Biochemist: The target is a retroviral-like aspartic protease family protein from Hyellaceae.
Target sequence: MLDSEGNSMNLGSLCQNSQPPKSRSNYQQPQLYQKDRGVYIIPIKSRVAGIPVIDVKFNDRYIFEMMLDTGASEIVITQAMAKKLKVKHEGTIWASTPSHSRVAMSAGYVYSVGVSDISQKSPLVITAPTMDMGLLGQSFFSGYDMTIKSDVIEFRER
Starting binder, a minibinder: MLEIIEEDRGDYTIYFLIYRAKDKKGKTRTIRIIVFENNKKKKKKPAKPVGAIYLELQDDGRFKIKDSAFNAKKDIVDLVLEIVKEMLQ

Modelled complex:
Amino acid sequence: MLDSEGNSMNLGSLCQNSQPPKSRSNYQQPQLYQKDRGVYIIPIKSRVAGIPVIDVKFNDRYIFEMMLDTGASEIVITQAMAKKLKVKHEGTIWASTPSHSRVAMSAGYVYSVGVSDISQKSPLVITAPTMDMGLLGQSFFSGYDMTIKSDVIEFRER
Amino acid sequence: MLEIIEEDRGDYTIYFLIYRAKDKKGKTRTIRIIVFENNKKKKKKPAKPVGAIYLELQDDGRFKIKDSAFNAKKDIVDLVLEIVKEMLQ
Repeated sequence: MLDSEGNSMNLGSLCQNSQPPKSRSNYQQPQLYQKDRGVYIIPIKSRVAGIPVIDVKFNDRYIFEMMLDTGASEIVITQAMAKKLKVKHEGTIWASTPSHSRVAMSAGYVYSVGVSDISQKSPLVITAPTMDMGLLGQSFFSGYDMTIKSDVIEFRER
Repeated sequence: MLEIIEEDRGDYTIYFLIYRAKDKKGKTRTIRIIVFENNKKKKKKPAKPVGAIYLELQDDGRFKIKDSAFNAKKDIVDLVLEIVKEMLQ
């Protein structure tokens, strides 16, 4: 039932006196279960309104939790992420509605976006300035078939 | 293509991130909505995700909610669904 949050060693280590490894120590061999050729298995960290949340790595360095949603097309990041990643403004996308065109979004590029061993270089990202969690959409997964299970997401090359 | 609708309703601002999936002829067949909510009393905090809605085009040409899930109080859920129904008119 619970998130595979595991529980572990992890810390930096050691000086933290944080919770014992139980909840985070299950990282014993985090890669052990994933490698059939062409199949990638990604842990679901949590769910928000039924949407899986996973770890996403930006610029080969910074990890953020993001919602993963197949109904979404773009990679959407928060203002805090854009600042941390130093995303250069390359253009503006206006959120247009007949009655509520109030949200301007910055478009820019990051060096890379990755999930497990799947990576995309120089992807376009859209900064949504008022939201606290980003969204990883279909543009990242266009070469893969995806299966969402209770505790993992499987990506298979097409 | 991403659309964002902002709706100010009392103490809350509701943001709808809307994705439309189209068939080969450009006709929208499904709509995915991710819902964010901000309590105006907490001005400095970004809006949090509180819901997801999936709509499908029916044979009669109308869209129907086929799945939804929320992490929000009932009055917010009711408000969101009311706004979505208005958007589909």
The structures and binding effects discussed here are all computed; none has been measured. The first substitution is Leu2 to Lys, in the binder's N-terminal loop. Is this variant worse at binding than the reference, which for now is the starting design?

Structural biologist: Yes, much worse, by prediction. In the reference, Leu2 packs against the target's Met105, and its backbone hydrogen-bonds to Glu74. With Lys2 the model gives no reliable pose, so the new contacts can't be read. A likely reason is that lysine puts a charge where a greasy side chain sat against Met105. The reference keeps Leu2.

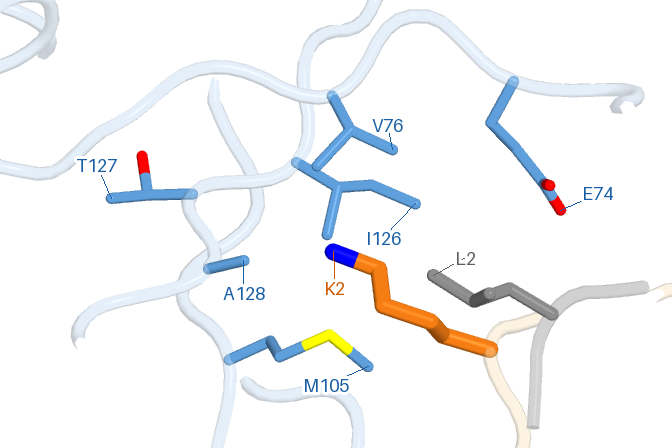
Leu2 to Lys laid onto the earlier design's pose, old side chain gray, new one orange, and the target's Glu74, Val76, Met105, Ile126, Thr127 and Ala128 blue. The close-ups each come from a single predicted structure, whose polar contacts are dashed; only those that persist from model to model count as bonds in the text.

Biochemist: Next is Tyr15 to Asp, on the binder's second strand. Better, worse or a tie with the reference?

Structural biologist: Worse, and by a large predicted margin. Tyr15 lies against the target's Val103, Thr130 and Met131. No trustworthy pose comes back for Asp15. Aspartate is small and charged, so it probably can't replace the broad aromatic surface that covers these residues. Tyr15 stays.

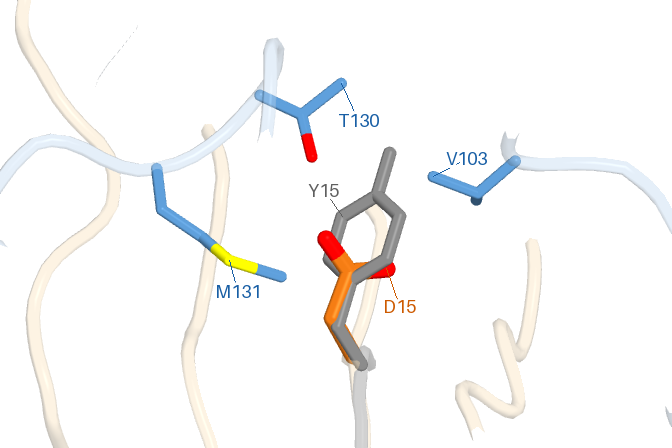
Tyr15 to Asp laid onto the earlier design's pose, with the target's Val103, Thr130 and Met131.

Biochemist: Back to the N-terminal loop, with Leu2 to Val. What would you expect if it were applied to the reference and tested against the target?

Structural biologist: Expect stronger binding, probably; the variant is predicted to be better. Val2 keeps the backbone hydrogen bond to Glu74 and the packing on Met105, and it also touches Glu74 and Ile126. Nearby, the binder's Ile4 gains a backbone pairing with Val103 and a contact with Ala128, while Glu7 lets go of His100. The likely reason is that valine stays greasy but is compact enough to settle among these residues. Val2 is carried forward into the new reference.

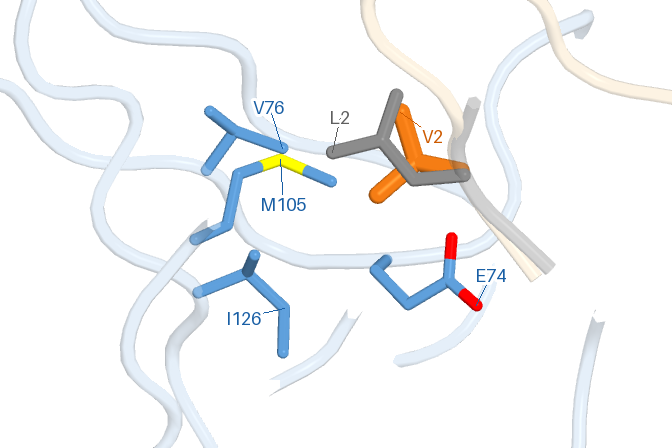
Leu2 to Val, the old binder laid onto the new pose, with the target's Glu74, Val76, Met105 and Ile126.

Biochemist: Now Leu17 to Ile, on the second strand. Is this variant worse at binding than the reference?

Structural biologist: Yes, far worse in the predictions. Leu17 packs on the target's Met131, and the Ile17 model is too uncertain to show what replaces that contact. The two side chains are equally greasy and the same size, so perhaps the different branching matters, but the contacts don't settle it. Leu17 stays.

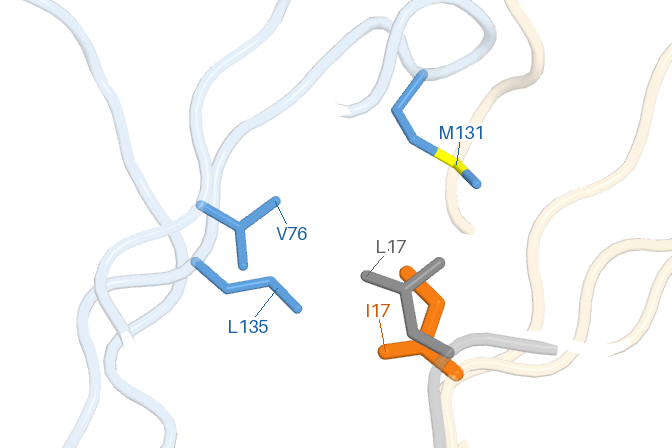
Leu17 to Ile, with the target's Val76, Met131 and Leu135.

Biochemist: Ala52 to Val, on the fourth strand. Better, worse or a tie?

Structural biologist: Worse, again by a wide predicted margin. Ala52 makes a small contact with the target's Ile51. The Val52 variant has no dependable pose. Valine is bulkier, and there may be too little room for it beside Ile51. The reference keeps Ala52.

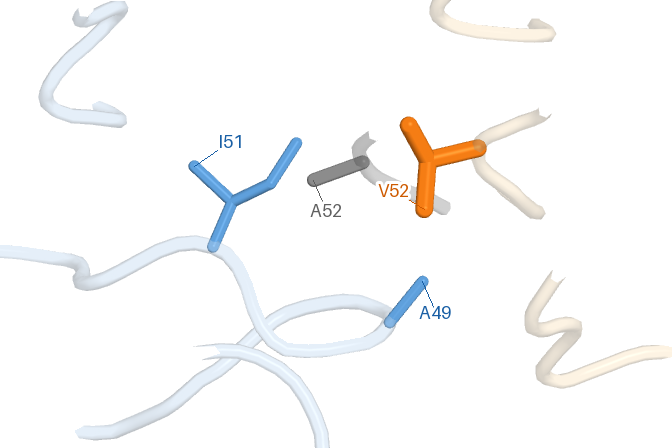
Ala52 to Val, with the target's Ala49 and Ile51.

Biochemist: Tyr19 to Ala, on the second strand. What would you expect from this one?

Structural biologist: Expect much weaker binding, likely. Tyr19 packs on the target's Ala72 and Leu135; Ala19 still reaches Ala72 but loses Leu135. Contacts to Glu74 from the binder's Met1 and from the backbone of Val2 disappear too. The simplest reading is that alanine is too small to fill the space the ring occupied. Tyr19 stays.

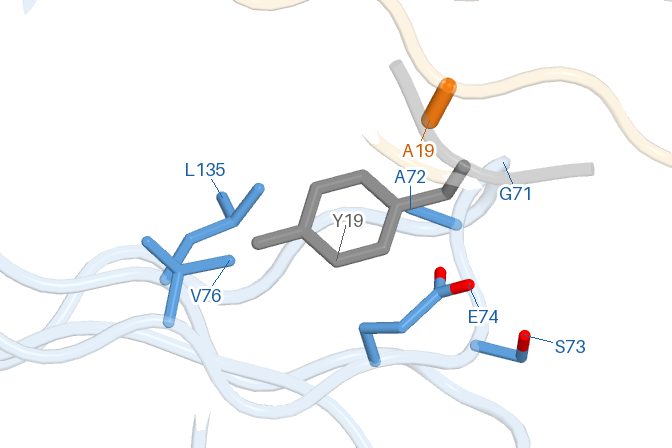
Tyr19 to Ala, with the target's Gly71, Ala72, Ser73, Glu74, Val76 and Leu135.

Biochemist: Ala47 to Glu, in the loop before the fourth strand. Is the variant worse at binding than the reference?

Structural biologist: Yes, far worse, as modelled. Ala47 pairs through its backbone with the backbones of the target's Thr130 and Asp132. With Glu47, that arrangement is no longer confidently predicted. The new side chain brings negative charge close to Asp132, which probably repels it. Ala47 stays.

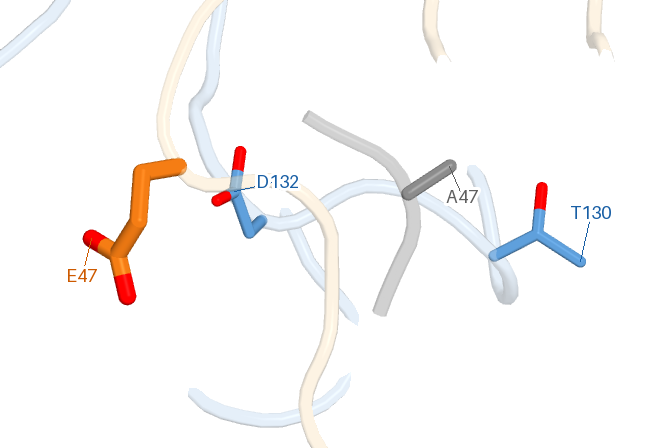
Ala47 to Glu laid onto the earlier design's pose, with the target's Thr130 and Asp132.

Biochemist: Two substitutions together on the second strand: Leu17 to Ile and Tyr19 to Leu. Better, worse or a tie?

Structural biologist: Worse, by a large predicted margin. The reference has Leu17 on Met131 and Tyr19 on Ala72 and Leu135, and neither replacement can be placed with confidence. Ile17 alone already scored far worse, so this pair can't tell us how Leu19 would do by itself. Neither change is kept.

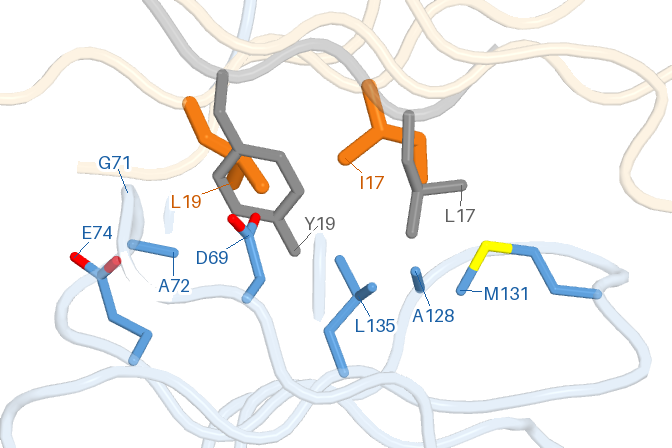
Leu17 to Ile and Tyr19 to Leu, with the target's Asp69, Gly71, Ala72, Glu74, Ala128, Met131 and Leu135.

Biochemist: Phe36 to Tyr, on the third strand. What would you expect against the target?

Structural biologist: Expect roughly unchanged binding. Tyr36 keeps the packing on the target's Met67 and Met131, and its side chain adds a hydrogen bond to the backbone of Met133. The binder's Pro49 also reaches Met133, but Met1 loses Glu74 and Ile93. Those gains and losses may cancel out. The reference keeps Phe36.

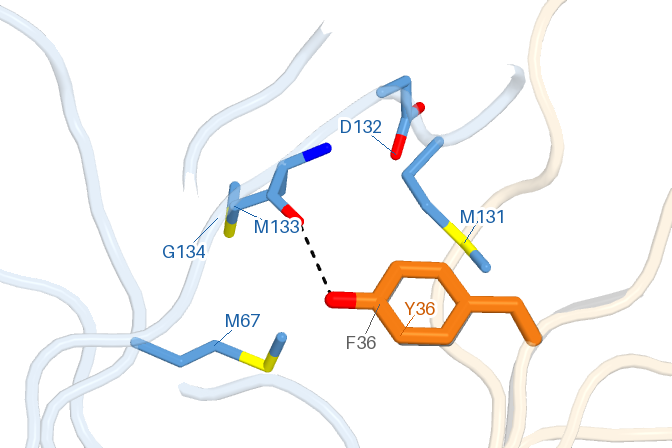
Phe36 to Tyr, with the target's Met67, Met131, Asp132, Met133 and Gly134.

Biochemist: Ala47 to Glu returns, this time with Gln89 to Tyr at the C-terminal end. Is this variant worse at binding than the reference?

Structural biologist: Yes, much worse, by prediction. Ala47's backbone pairing with Thr130 and Asp132 is again not reliably modelled. Gln89 has no steady target contact in the reference, and Tyr89 isn't confidently placed either. Glu47 alone was already far worse, so the effect of Tyr89 stays unknown. Both original residues remain.

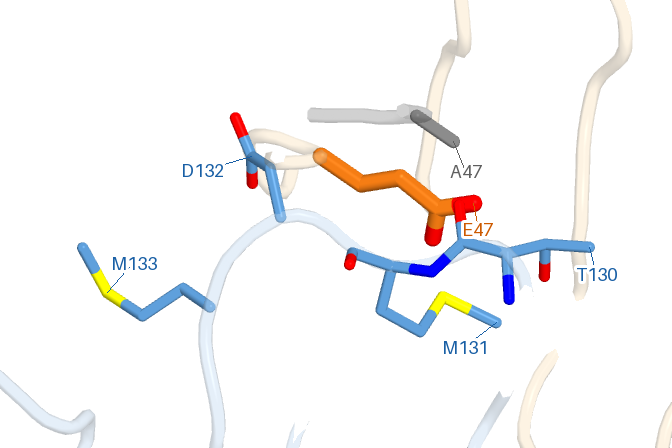
Ala47 to Glu, from the variant that also carries Gln89 to Tyr, laid onto the earlier design's pose, with the target's Thr130, Met131, Asp132 and Met133.

Biochemist: Another pair: Glu6 to Arg on the first strand and Lys48 to Leu on the fourth. Better, worse or a tie?

Structural biologist: Worse, and the predicted drop is large. Glu6 pairs backbone to backbone with the target's Ser101, while Lys48 packs on Asp132. Neither new residue has a clear pose. Losing lysine's positive charge beside Asp132 could hurt, but nothing here separates the two changes. The reference keeps Glu6 and Lys48.

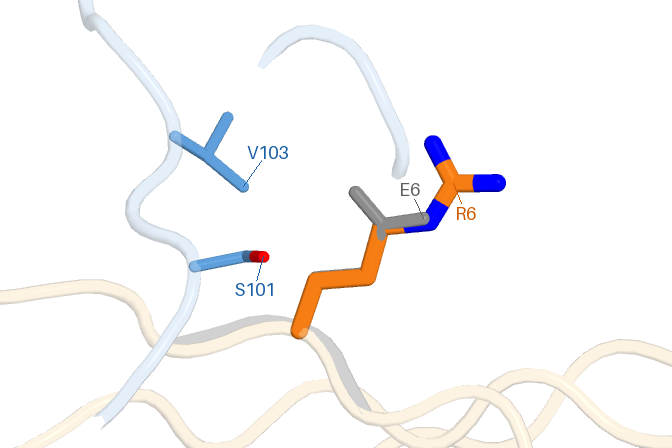
Glu6 to Arg, from the variant that also carries Lys48 to Leu, laid onto the earlier design's pose, with the target's Ser101 and Val103.

Biochemist: Pro46 to Asp, in the loop next to Ala47. What would you expect?

Structural biologist: Expect far weaker binding, likely. Pro46 packs on the target's Met131 and Asp132, and the model can't settle on a position for Asp46. A second negative charge next to Asp132 is a plausible cause. Pro46 stays.

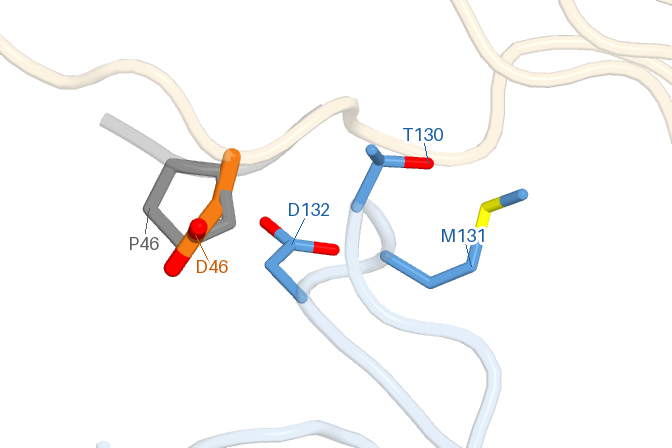
Pro46 to Asp, with the target's Thr130, Met131 and Asp132.

Biochemist: Ile4 to Leu, on the first strand. Is this variant worse at binding than the reference?

Structural biologist: No, it's predicted to be far better. Leu4 keeps the backbone pairing with the target's Val103 and the packing on Val103, Met105 and Met131, though it gives up Ala128. Next door, the binder's Glu3 gains packing and hydrogen bonds to Ser96. Leucine is as greasy as isoleucine, so the benefit may come from a better fit that also helps Glu3. Leu4 joins the reference.

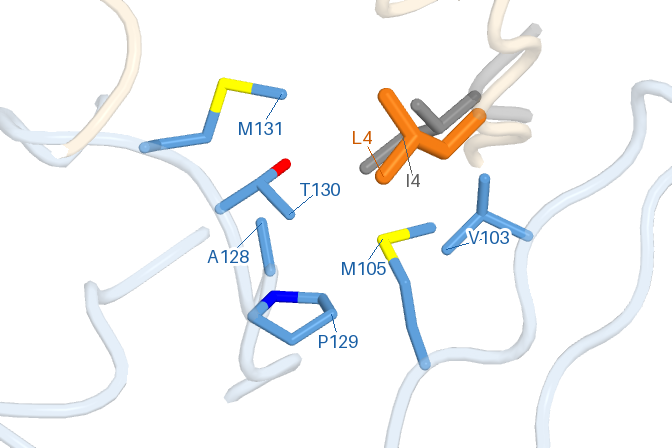
Ile4 to Leu, with the target's Val103, Met105, Ala128, Pro129, Thr130 and Met131.

Biochemist: Phe36 to Lys, on the third strand. Better, worse or a tie with this new reference?

Structural biologist: Worse, by a wide predicted margin. Phe36 sits on the target's Met67 and Met131, and Lys36 yields no reliable pose. A charged, non-aromatic chain is probably a poor match for two methionines. Phe36 stays.

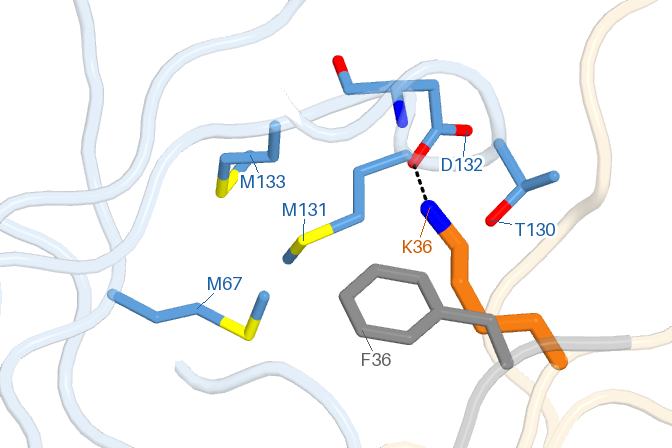
Phe36 to Lys, with the target's Met67, Thr130, Met131, Asp132 and Met133.

Biochemist: Two together: Tyr19 to Phe on the second strand and Pro46 to Thr in the loop. What would you expect if both were applied?

Structural biologist: Expect stronger binding, probably. Phe19 gives up the tyrosine side chain's hydrogen bond to the backbone of Glu74, but it still packs on Ala72, Ser73 and Leu135 and now reaches Val76. Thr46 keeps Met131 and Asp132 and adds Thr130. Elsewhere, the binder's Ala69 gains Ala49 and Val2 loses Val76. Phe19's greasier ring may suit Val76, but the two substitutions were not separated, so neither gets the credit. Both are carried forward.

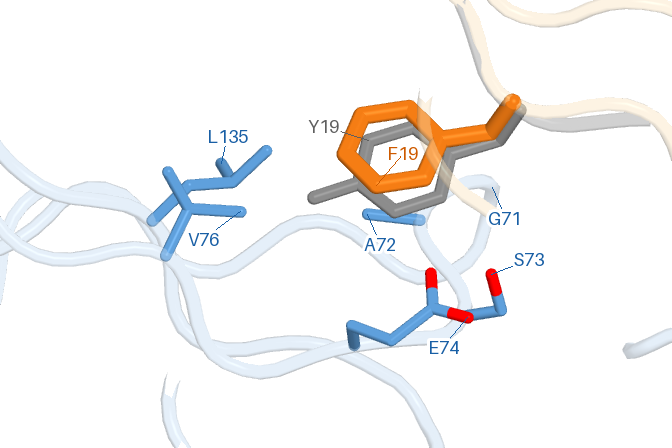
Tyr19 to Phe, from the variant that also carries Pro46 to Thr, with the target's Gly71, Ala72, Ser73, Glu74, Val76 and Leu135.

Biochemist: Ala47 to Glu once more, now beside Thr46. Is the variant worse at binding than the reference?

Structural biologist: Yes, far worse in the predictions. The backbone pairing of Ala47 with Thr130 and Asp132 is present in this reference too, and Glu47 again leaves no dependable pose. Repulsion from Asp132 remains a reasonable explanation. Ala47 stays.

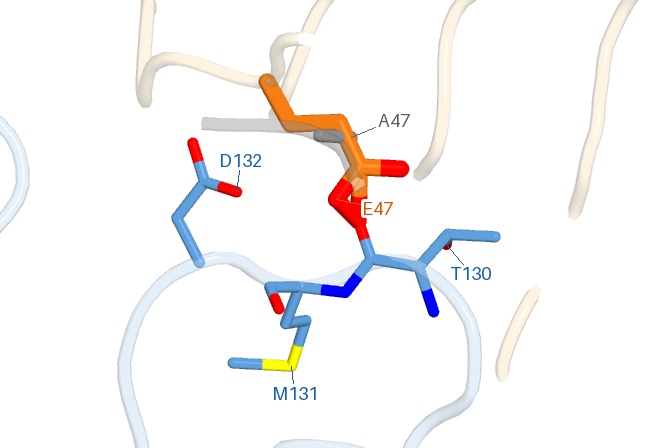
Ala47 to Glu, with the target's Thr130, Met131 and Asp132.

Biochemist: Asn39 to Asp, on the third strand. Better, worse or a tie?

Structural biologist: Tie, as predicted. Neither Asn39 nor Asp39 has a steady contact with the target, which probably explains why the added charge matters so little. The reference keeps Asn39.

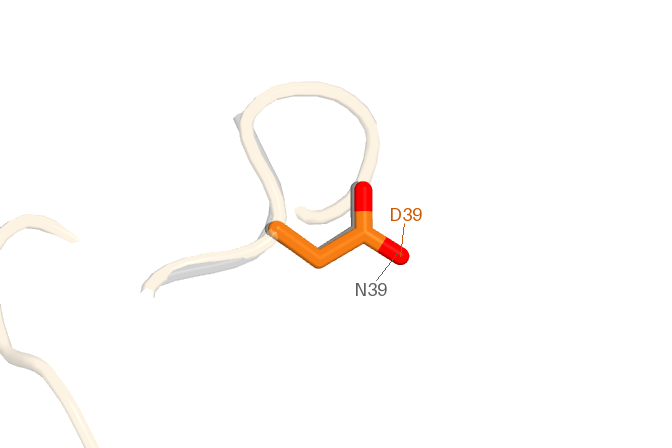
Asn39 to Asp, the old binder laid onto the new pose, with no target residue close enough to be drawn.

Biochemist: So which design finishes as the overall best?

Structural biologist: The reference with Val2, Leu4, Phe19 and Thr46. It is predicted to bind far better than the starting design, and its modelled interface is confident.
Final binder: MVELIEEDRGDYTIYFLIFRAKDKKGKTRTIRIIVFENNKKKKKKTAKPVGAIYLELQDDGRFKIKDSAFNAKKDIVDLVLEIVKEMLQ

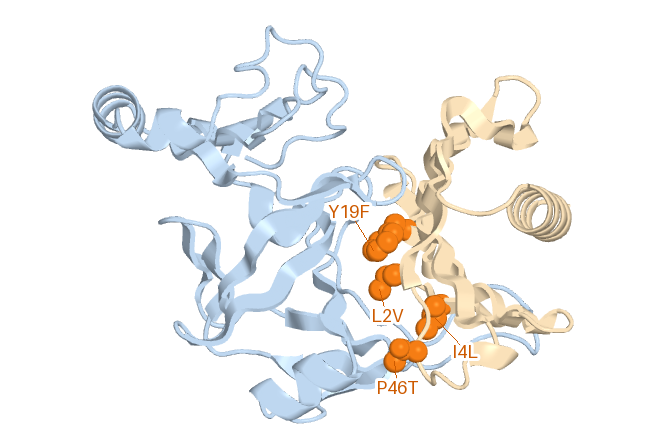
The whole final complex, target pale blue and binder pale orange, with the side chains that differ from the start as orange spheres.

Biochemist: What does this target want from a binder, then?

Structural biologist: The predictions favor a greasy face with close-fitting shapes. At position 2, a compact greasy residue suits Met105 and Ile126: valine beats leucine, and lysine fails. Position 4 favors leucine over isoleucine, against Val103 and Met105. Position 17 wants leucine, since isoleucine fails there for reasons the contacts don't show.

Aromatic rings suit three places. Position 15 holds tyrosine near Thr130, and aspartate fails. Position 19 needs more bulk than alanine; phenylalanine looks good, though it was only tried alongside Thr46. Position 36 takes phenylalanine or tyrosine about equally over Met67 and Met131, but not lysine.

Around Asp132, avoid adding negative charge: aspartate at 46 and glutamate at 47 both fail. Threonine at 46 is acceptable, at least together with Phe19, and alanine at 47 preserves the backbone pairing. Keep position 52 small, because valine fails beside Ile51. The salt bridges from the binder's Arg32 to Asp69 and Lys44 to Asp132 look worth keeping, though no variant tests them. Position 39, away from the target, seems to matter little.